# A helical minibinder against a DUF2624 protein

The binder covered a largely hydrophobic surface, bordered by polar side chains and formed by several helices of a DUF2624 domain-containing protein from Bacillaceae. The binder's second helix made most of the contacts, with its first helix alongside.

Target: MNPFLHQMINHKLNNLSAEELIAMASQYNIQITTSQAKQVIRILQQEKIDVADIQQRERLIRQIETVVGPQVAQTVKKMILSILRS

Starting binder: MSEAERVRREIRELRREFREALREYRRGGGDSRKRILAYAILIIIYFFVMEALRAELRRLEEEEEEEEE

Predicted complex (target, then binder):
Amino acid sequence: MNPFLHQMINHKLNNLSAEELIAMASQYNIQITTSQAKQVIRILQQEKIDVADIQQRERLIRQIETVVGPQVAQTVKKMILSILRS
Amino acid sequence: MSEAERVRREIRELRREFREALREYRRGGGDSRKRILAYAILIIIYFFVMEALRAELRRLEEEEEEEEE
């Protein structure tokens, strides 16, 4: 596993453009509007995400769980832990 | 089990779990801003994790090919 992977993920999450988000989502057959993407990008930029920050990560996972349920939240958590264990 | 086989299994398992999460998204219908944010985070993390795992698998497979010679 690349030891700088979490830094790459942090950078992408904090610097993603709406156009990039739309393109990435469409690779998985998820269509989001420009307006939706811009709203998401504003939130990501305000959060200043660091996946290695345990307290921020736990707070965000709980927020994800309340919105989309425990299965999706656990998938996100599992992927982040995979990044950090490499 | 070889390290390459372990990485192949991890890739398959994460892909399956990601597909299950996307199925849940599609069942939800019209979406709030928070729901789209949660799935955007999932997609971004999945993209980079899979790129990293595929790169590691390629290195491990190259090592196996060299050993077989």

Every complex was modeled, so both structures and binding outcomes were predictions rather than measurements. Each trial changed the best binder so far, called the template, and was compared with it.

## The second helix and its flanks

Trial 1 introduced E10K/A38G/F47K, and predicted binding improved. In the binder's second helix, Lys47 kept the phenylalanine's contact with target Met24, reached Tyr28 and hydrogen-bonded to Gln27. Lysine's long carbon chain and charged tip plausibly suited this half-greasy, half-polar edge. First-helix Lys10 bonded to the backbone of target Ser82, while Gly38 gave up alanine's packing against target Ile64 and Val68. All three changes entered the template, their separate contributions unknown.

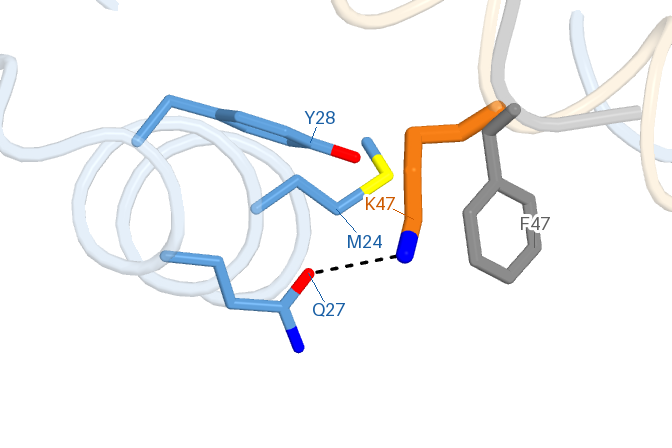
F47K with target Met24, Gln27 and Tyr28; close-ups show the old side chain in gray, the new in orange and target residues in blue. Each close-up shows one of several predicted models, with close polar atoms joined by dashes; the description keeps to bonds found in a majority of the models.

Trial 2, R33P/I44A/F48I, was favored by the calculation and became the template. Binder position 33, at the start of the second helix, went from fleeting contacts to no lasting ones, and Ala44 only grazed target Leu16, Leu21 and Met24, where isoleucine had rested. Ile48 retained target Lys12 and Leu13, exchanging Leu16 and Met24 for Ile9. Smaller side chains may have let the helix settle better, although no change was isolated here.

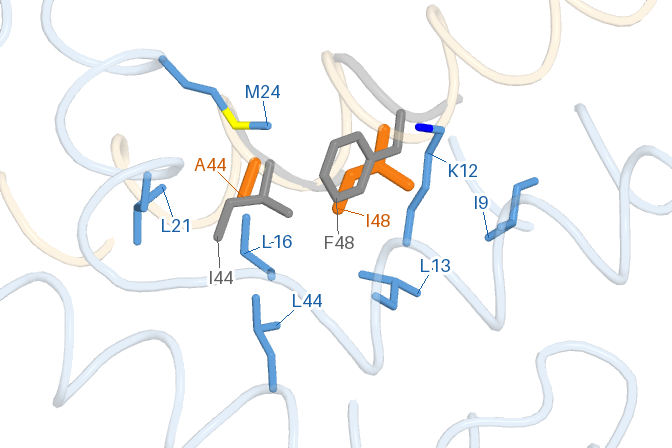
F48I and I44A with target Ile9, Lys12, Leu13, Leu16, Leu21, Met24 and Leu44.

With R6D/R26Y/Y46F in trial 3, predicted binding was reduced, and the template stayed. First-helix Asp6 merely brushed target Ser86, and Tyr26 preserved arginine's hydrogen bond to the backbone of target Tyr28. Phe46 still touched target Met79. Binder Glu51 lost its packing with target Lys12, but the contacts did not clearly explain the decline.

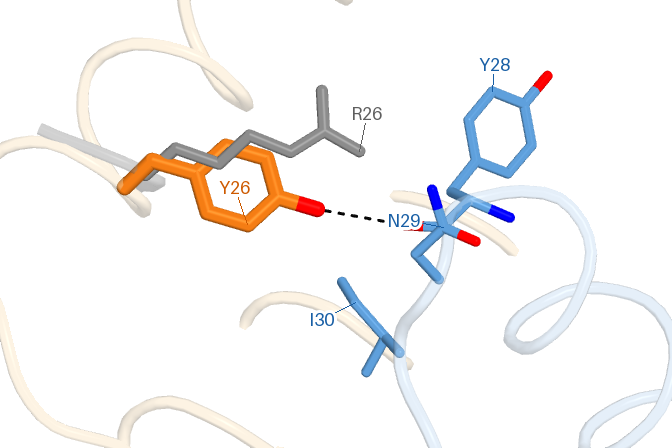
R26Y with target Tyr28, Asn29 and Ile30.

## The near end of the second helix and the neighboring first helix

Trial 4 tested A40K, which was strongly disfavored and discarded. Binder Ala40 had sat against target Ile32, whereas the lysine variant could not be placed reliably on the target. A charge was probably hard to accommodate in this hydrophobic spot.

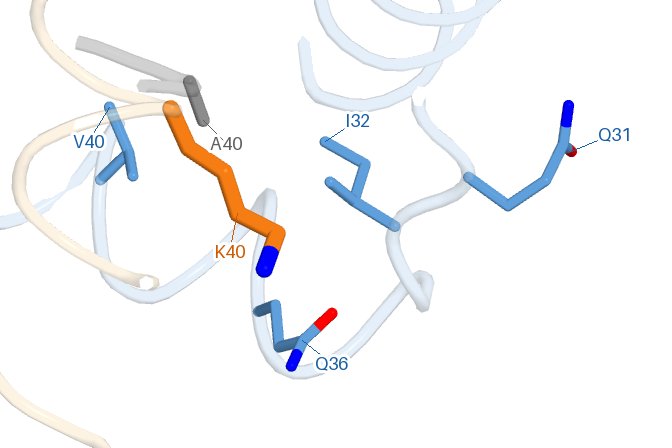
A40K with target Gln31, Ile32, Gln36 and Val40.

L37Q, in trial 5, reduced predicted binding and was dropped. Binder Leu37 had lain along target Gln36 and Gln39; glutamine hydrogen-bonded to Gln39 and touched Val40 instead. Other contacts shifted, including a loss of packing at target Val68. The new bond apparently did not repay the cost of making this position polar.

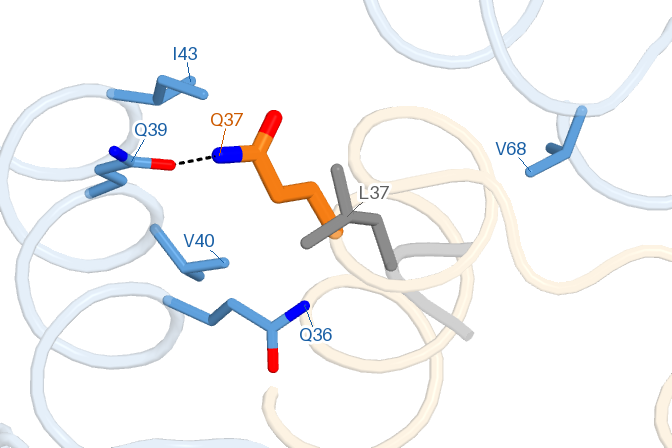
L37Q with target Gln36, Gln39, Val40, Ile43 and Val68.

Trial 6 made L14N and left predicted binding essentially unchanged, so leucine remained. On the binder's first helix, Asn14 kept the contact with target Met79 and added a hydrogen bond to Ser82. This border position seemed to accept either chemistry.

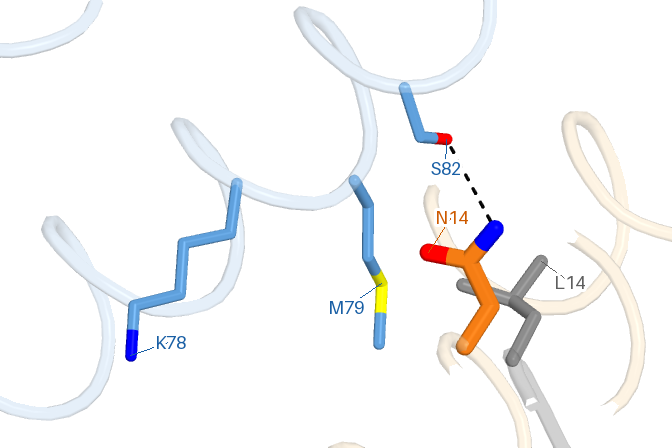
L14N with target Lys78, Met79 and Ser82.

The calculation disfavored G38K in trial 7, and glycine stayed. Binder Lys38 pressed against target Val68 and Val72, which glycine had only skimmed, but binder Lys34 lost Val68. A long, charged side chain between the valines likely cost more than its added contact supplied.

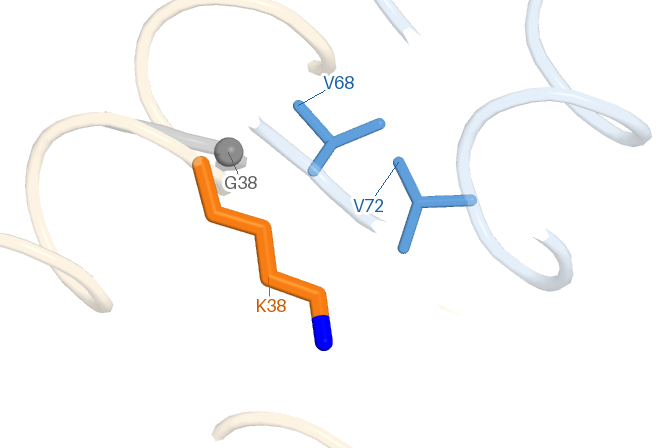
G38K with target Val68 and Val72.

Trial 8, K34L, also reduced predicted binding and was not kept. Binder Lys34 had rested on target Val68, while leucine made only glancing contact with Val67 and Val68. The shorter, branched side chain may have lacked the necessary reach.

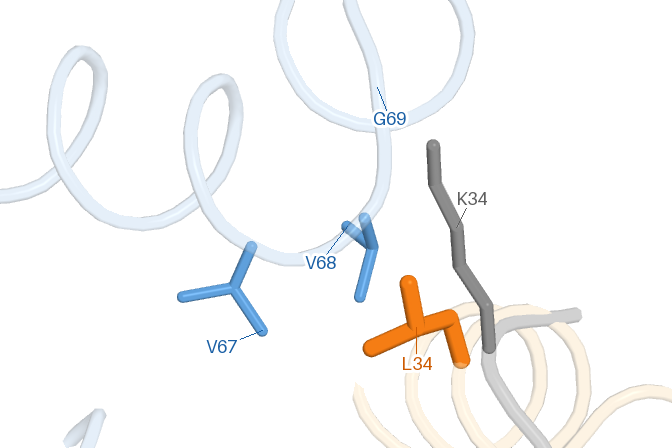
K34L with target Val67, Val68 and Gly69.

In trial 9, Y39F/A40L/I45V made no appreciable difference to predicted binding, and the template stood. Binder Phe39 retained target Ile30, Val45 retained Val76 and Met79, and Leu40 added Val40 to its Ile32 contact. Tolerance of leucine in this combination suggested that lysine's problem at position 40 had been charge more than bulk.

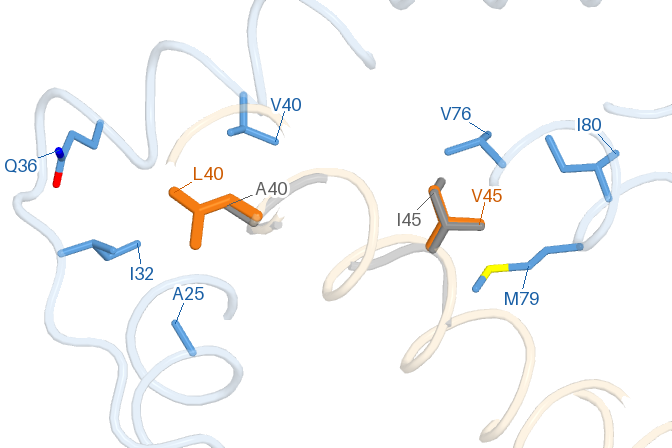
A40L and I45V with target Ala25, Ile32, Gln36, Val40, Val76, Met79 and Ile80.

Trial 10 brought E17I, which improved predicted binding and was carried forward. First-helix Glu17 had formed a salt bridge with target Lys78 in the starting binder, but had no persistent contact in the template. Isoleucine lay against Lys78, presumably using the lysine's carbon chain as a hydrophobic surface. Binder Ile48 also gained target Leu16.

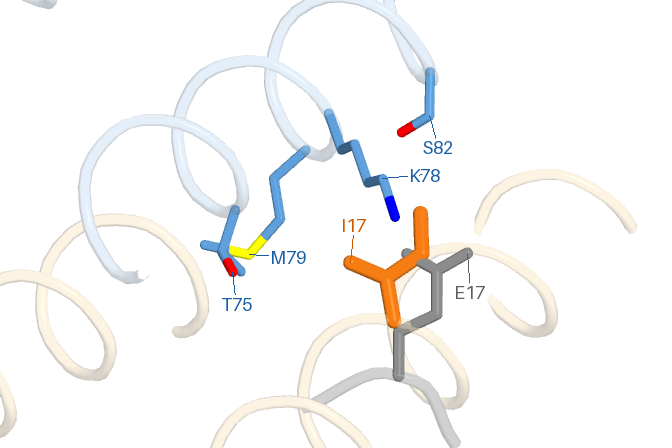
E17I with target Thr75, Lys78, Met79 and Ser82.

## Along the length of the second helix

K47A/I48S/A52K, in trial 11, greatly reduced predicted binding and was discarded. No trustworthy complex emerged. In the template, binder Lys47 had engaged target Met24 and Gln27; Ile48 had covered Lys12, Leu13 and Leu16; and Ala52 had fitted against Met8 and Ile9. Lost packing, a buried charge or both could have been responsible.

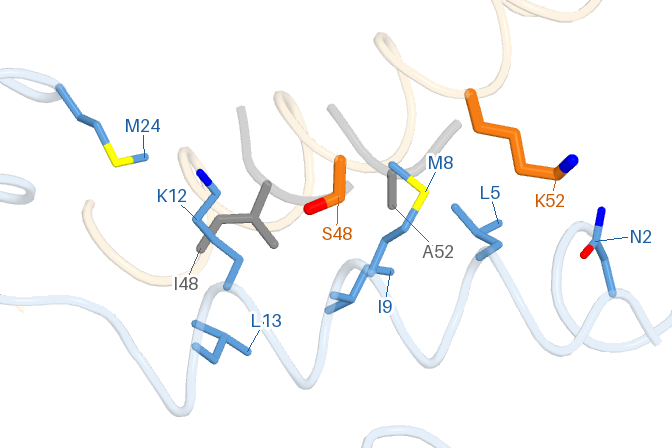
I48S and A52K with target Asn2, Leu5, Met8, Ile9, Lys12, Leu13 and Met24.

Trial 12 combined E13Y/Y39H/I41V, with a neutral result in the calculation, and was not adopted. First-helix Tyr13 made firmer contact with target Ser82, whereas His39 loosened its hold on target Ile30. Binder Val41 kept target Val40 and Val68 but lost Ile64 and Val72. Gains and losses may have canceled.

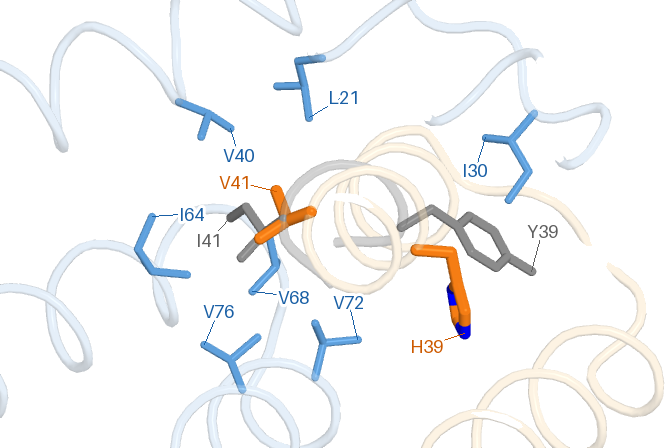
I41V and Y39H with target Leu21, Ile30, Val40, Ile64, Val68, Val72 and Val76.

For K34R in trial 13, predicted binding was about the same, so lysine remained. Binder Arg34 preserved the target Val68 contact and hydrogen-bonded to the Val67 backbone. Unlike leucine, another long, basic residue seemed an adequate substitute.

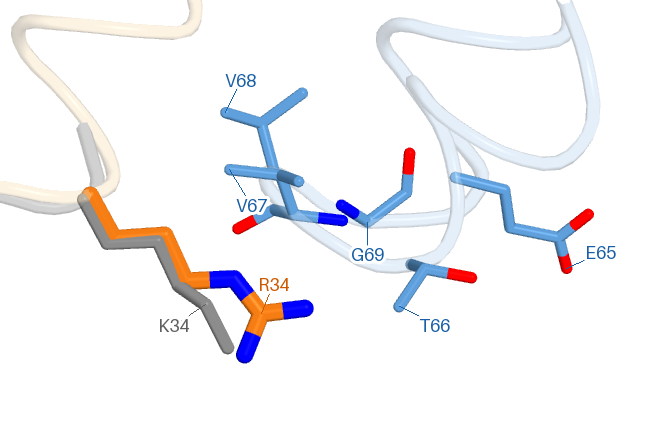
K34R with target Glu65, Thr66, Val67, Val68 and Gly69.

Trial 14, A52R, was heavily disfavored and set aside. Binder Ala52 had nestled against target Met8 and Ile9, and arginine left the model without a dependable binding arrangement. The site appeared unable to take a large, charged group, which suggested that A52K alone might have accounted for trial 11.

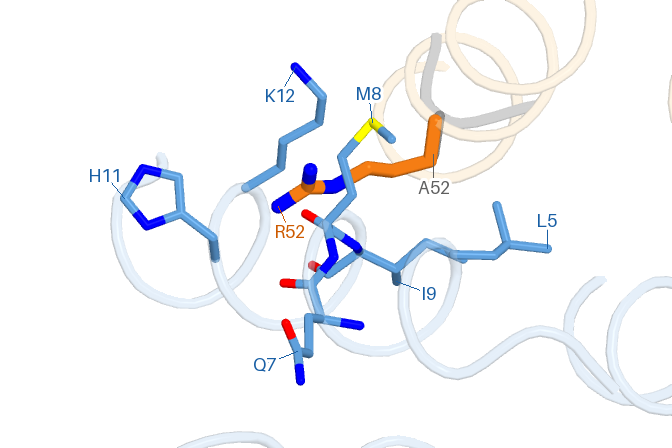
A52R, with the variant laid onto the earlier design's pose, beside target Leu5, Gln7, Met8, Ile9, His11 and Lys12.

Trial 15 restored phenylalanine through I48F; predicted binding was reduced, and isoleucine stayed. The ring kept target Lys12, Leu13 and Leu16 and added Glu20 and Met24, but binder Tyr39 lost target Ile30 and binder Glu51 lost its packing with target Lys12. The extra bulk may have disturbed the helix's seating. This supported a role for F48I in trial 2.

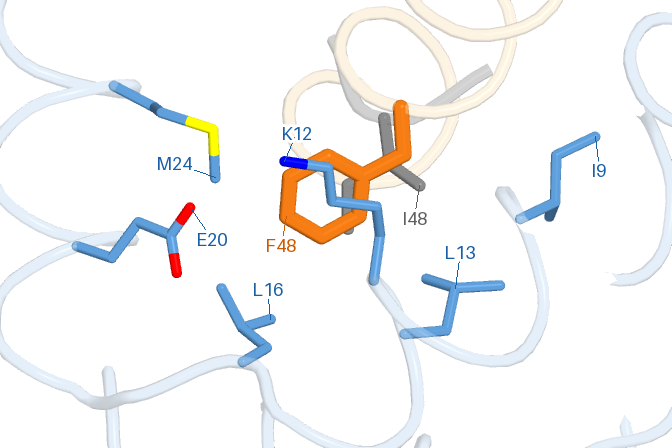
I48F with target Ile9, Lys12, Leu13, Leu16, Glu20 and Met24.

The calculation favored V49L in trial 16, and it joined the template. Binder Val49 had reached only target Ile83, while leucine also met Ile9, Met79 and Ile80. The longer side chain apparently filled hydrophobic space between target helices.

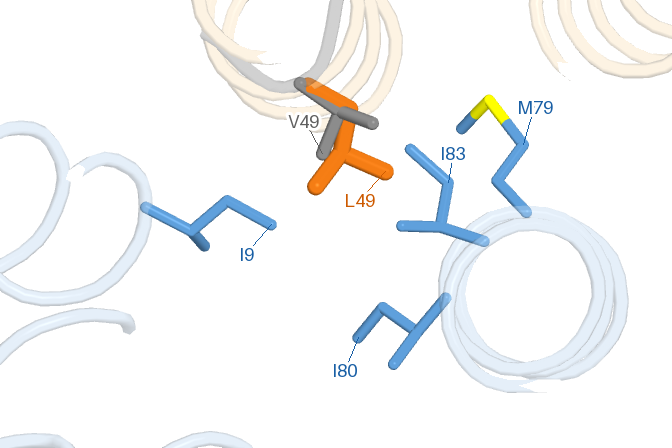
V49L with target Ile9, Met79, Ile80 and Ile83.

Trial 17 retested K34R on this template, again leaving predicted binding unchanged. Binder Arg34 touched target Val68 as lysine did, this time without the backbone bond, which suggested that bond mattered little. Lysine was retained.

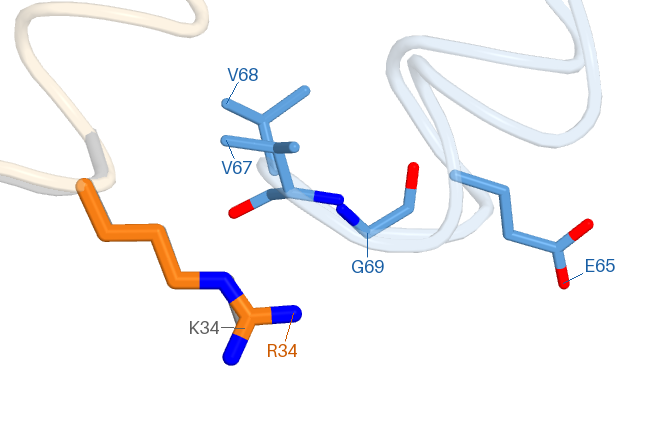
K34R with target Glu65, Val67, Val68 and Gly69.

E56L, in trial 18, was neither favored nor disfavored, and was not kept. At the interface's far edge, binder position 56 traded a hydrogen bond to target Asn2 for packing against Asn2, Phe4 and Leu5. The two interactions seemed roughly equivalent.

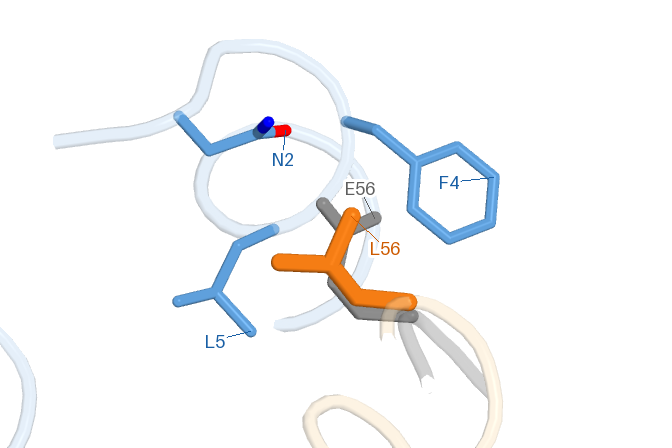
E56L with target Asn2, Phe4 and Leu5.

Trial 19 made L42I, with little effect on predicted binding, and the template held. Binder Ile42 kept target Val72 and Thr75 and gained Met79, while binder Tyr46 lost Met79. Packing was apparently redistributed rather than strengthened.

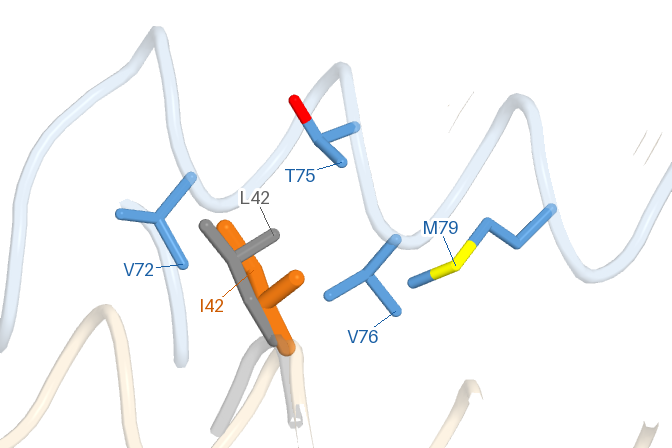
L42I with target Val72, Thr75, Val76 and Met79.

## The whole interface

The best design came from trial 16 and carried E10K/E17I/R33P/A38G/I44A/F47K/F48I/V49L. Its modeled interface was confident, and predicted binding was greatly improved over the start.

Final binder: MSEAERVRRKIRELRRIFREALREYRRGGGDSPKRILGYAILIAIYKILMEALRAELRRLEEEEEEEEE

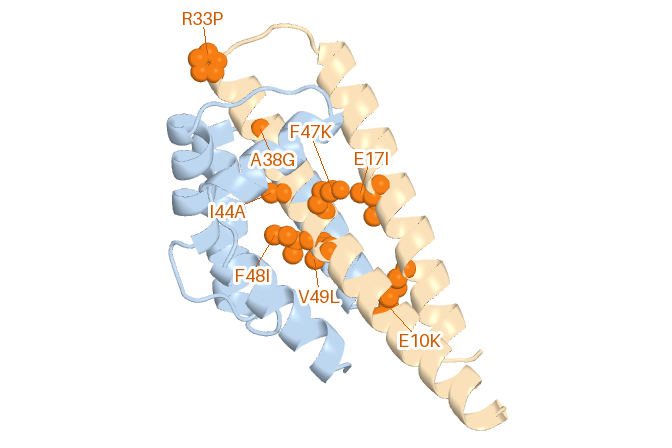
The final complex, with the target pale blue, the binder pale orange and side chains differing from the start as orange spheres.

The predictions favored a closely fitted hydrophobic face on the binder's second helix, carried by Leu37, Ile41, Leu42, Ile43, Ile45, Ile48 and Leu49. Size mattered by position: leucine did better than valine at 49, but isoleucine better than phenylalanine at 48. The best design kept positions 38, 44 and 52 small and position 40 nonpolar.

At the borders, the predictions favored binder Ile17 against target Lys78 and a long, basic residue at 34 beside target Val68. Binder Lys10 and Lys47 supplied hydrogen bonds, though neither was tested alone. They argued against long, charged side chains at binder positions 38, 40 and 52, glutamine at 37 and leucine at 34. Added contacts or hydrogen bonds did not by themselves ensure better predicted binding.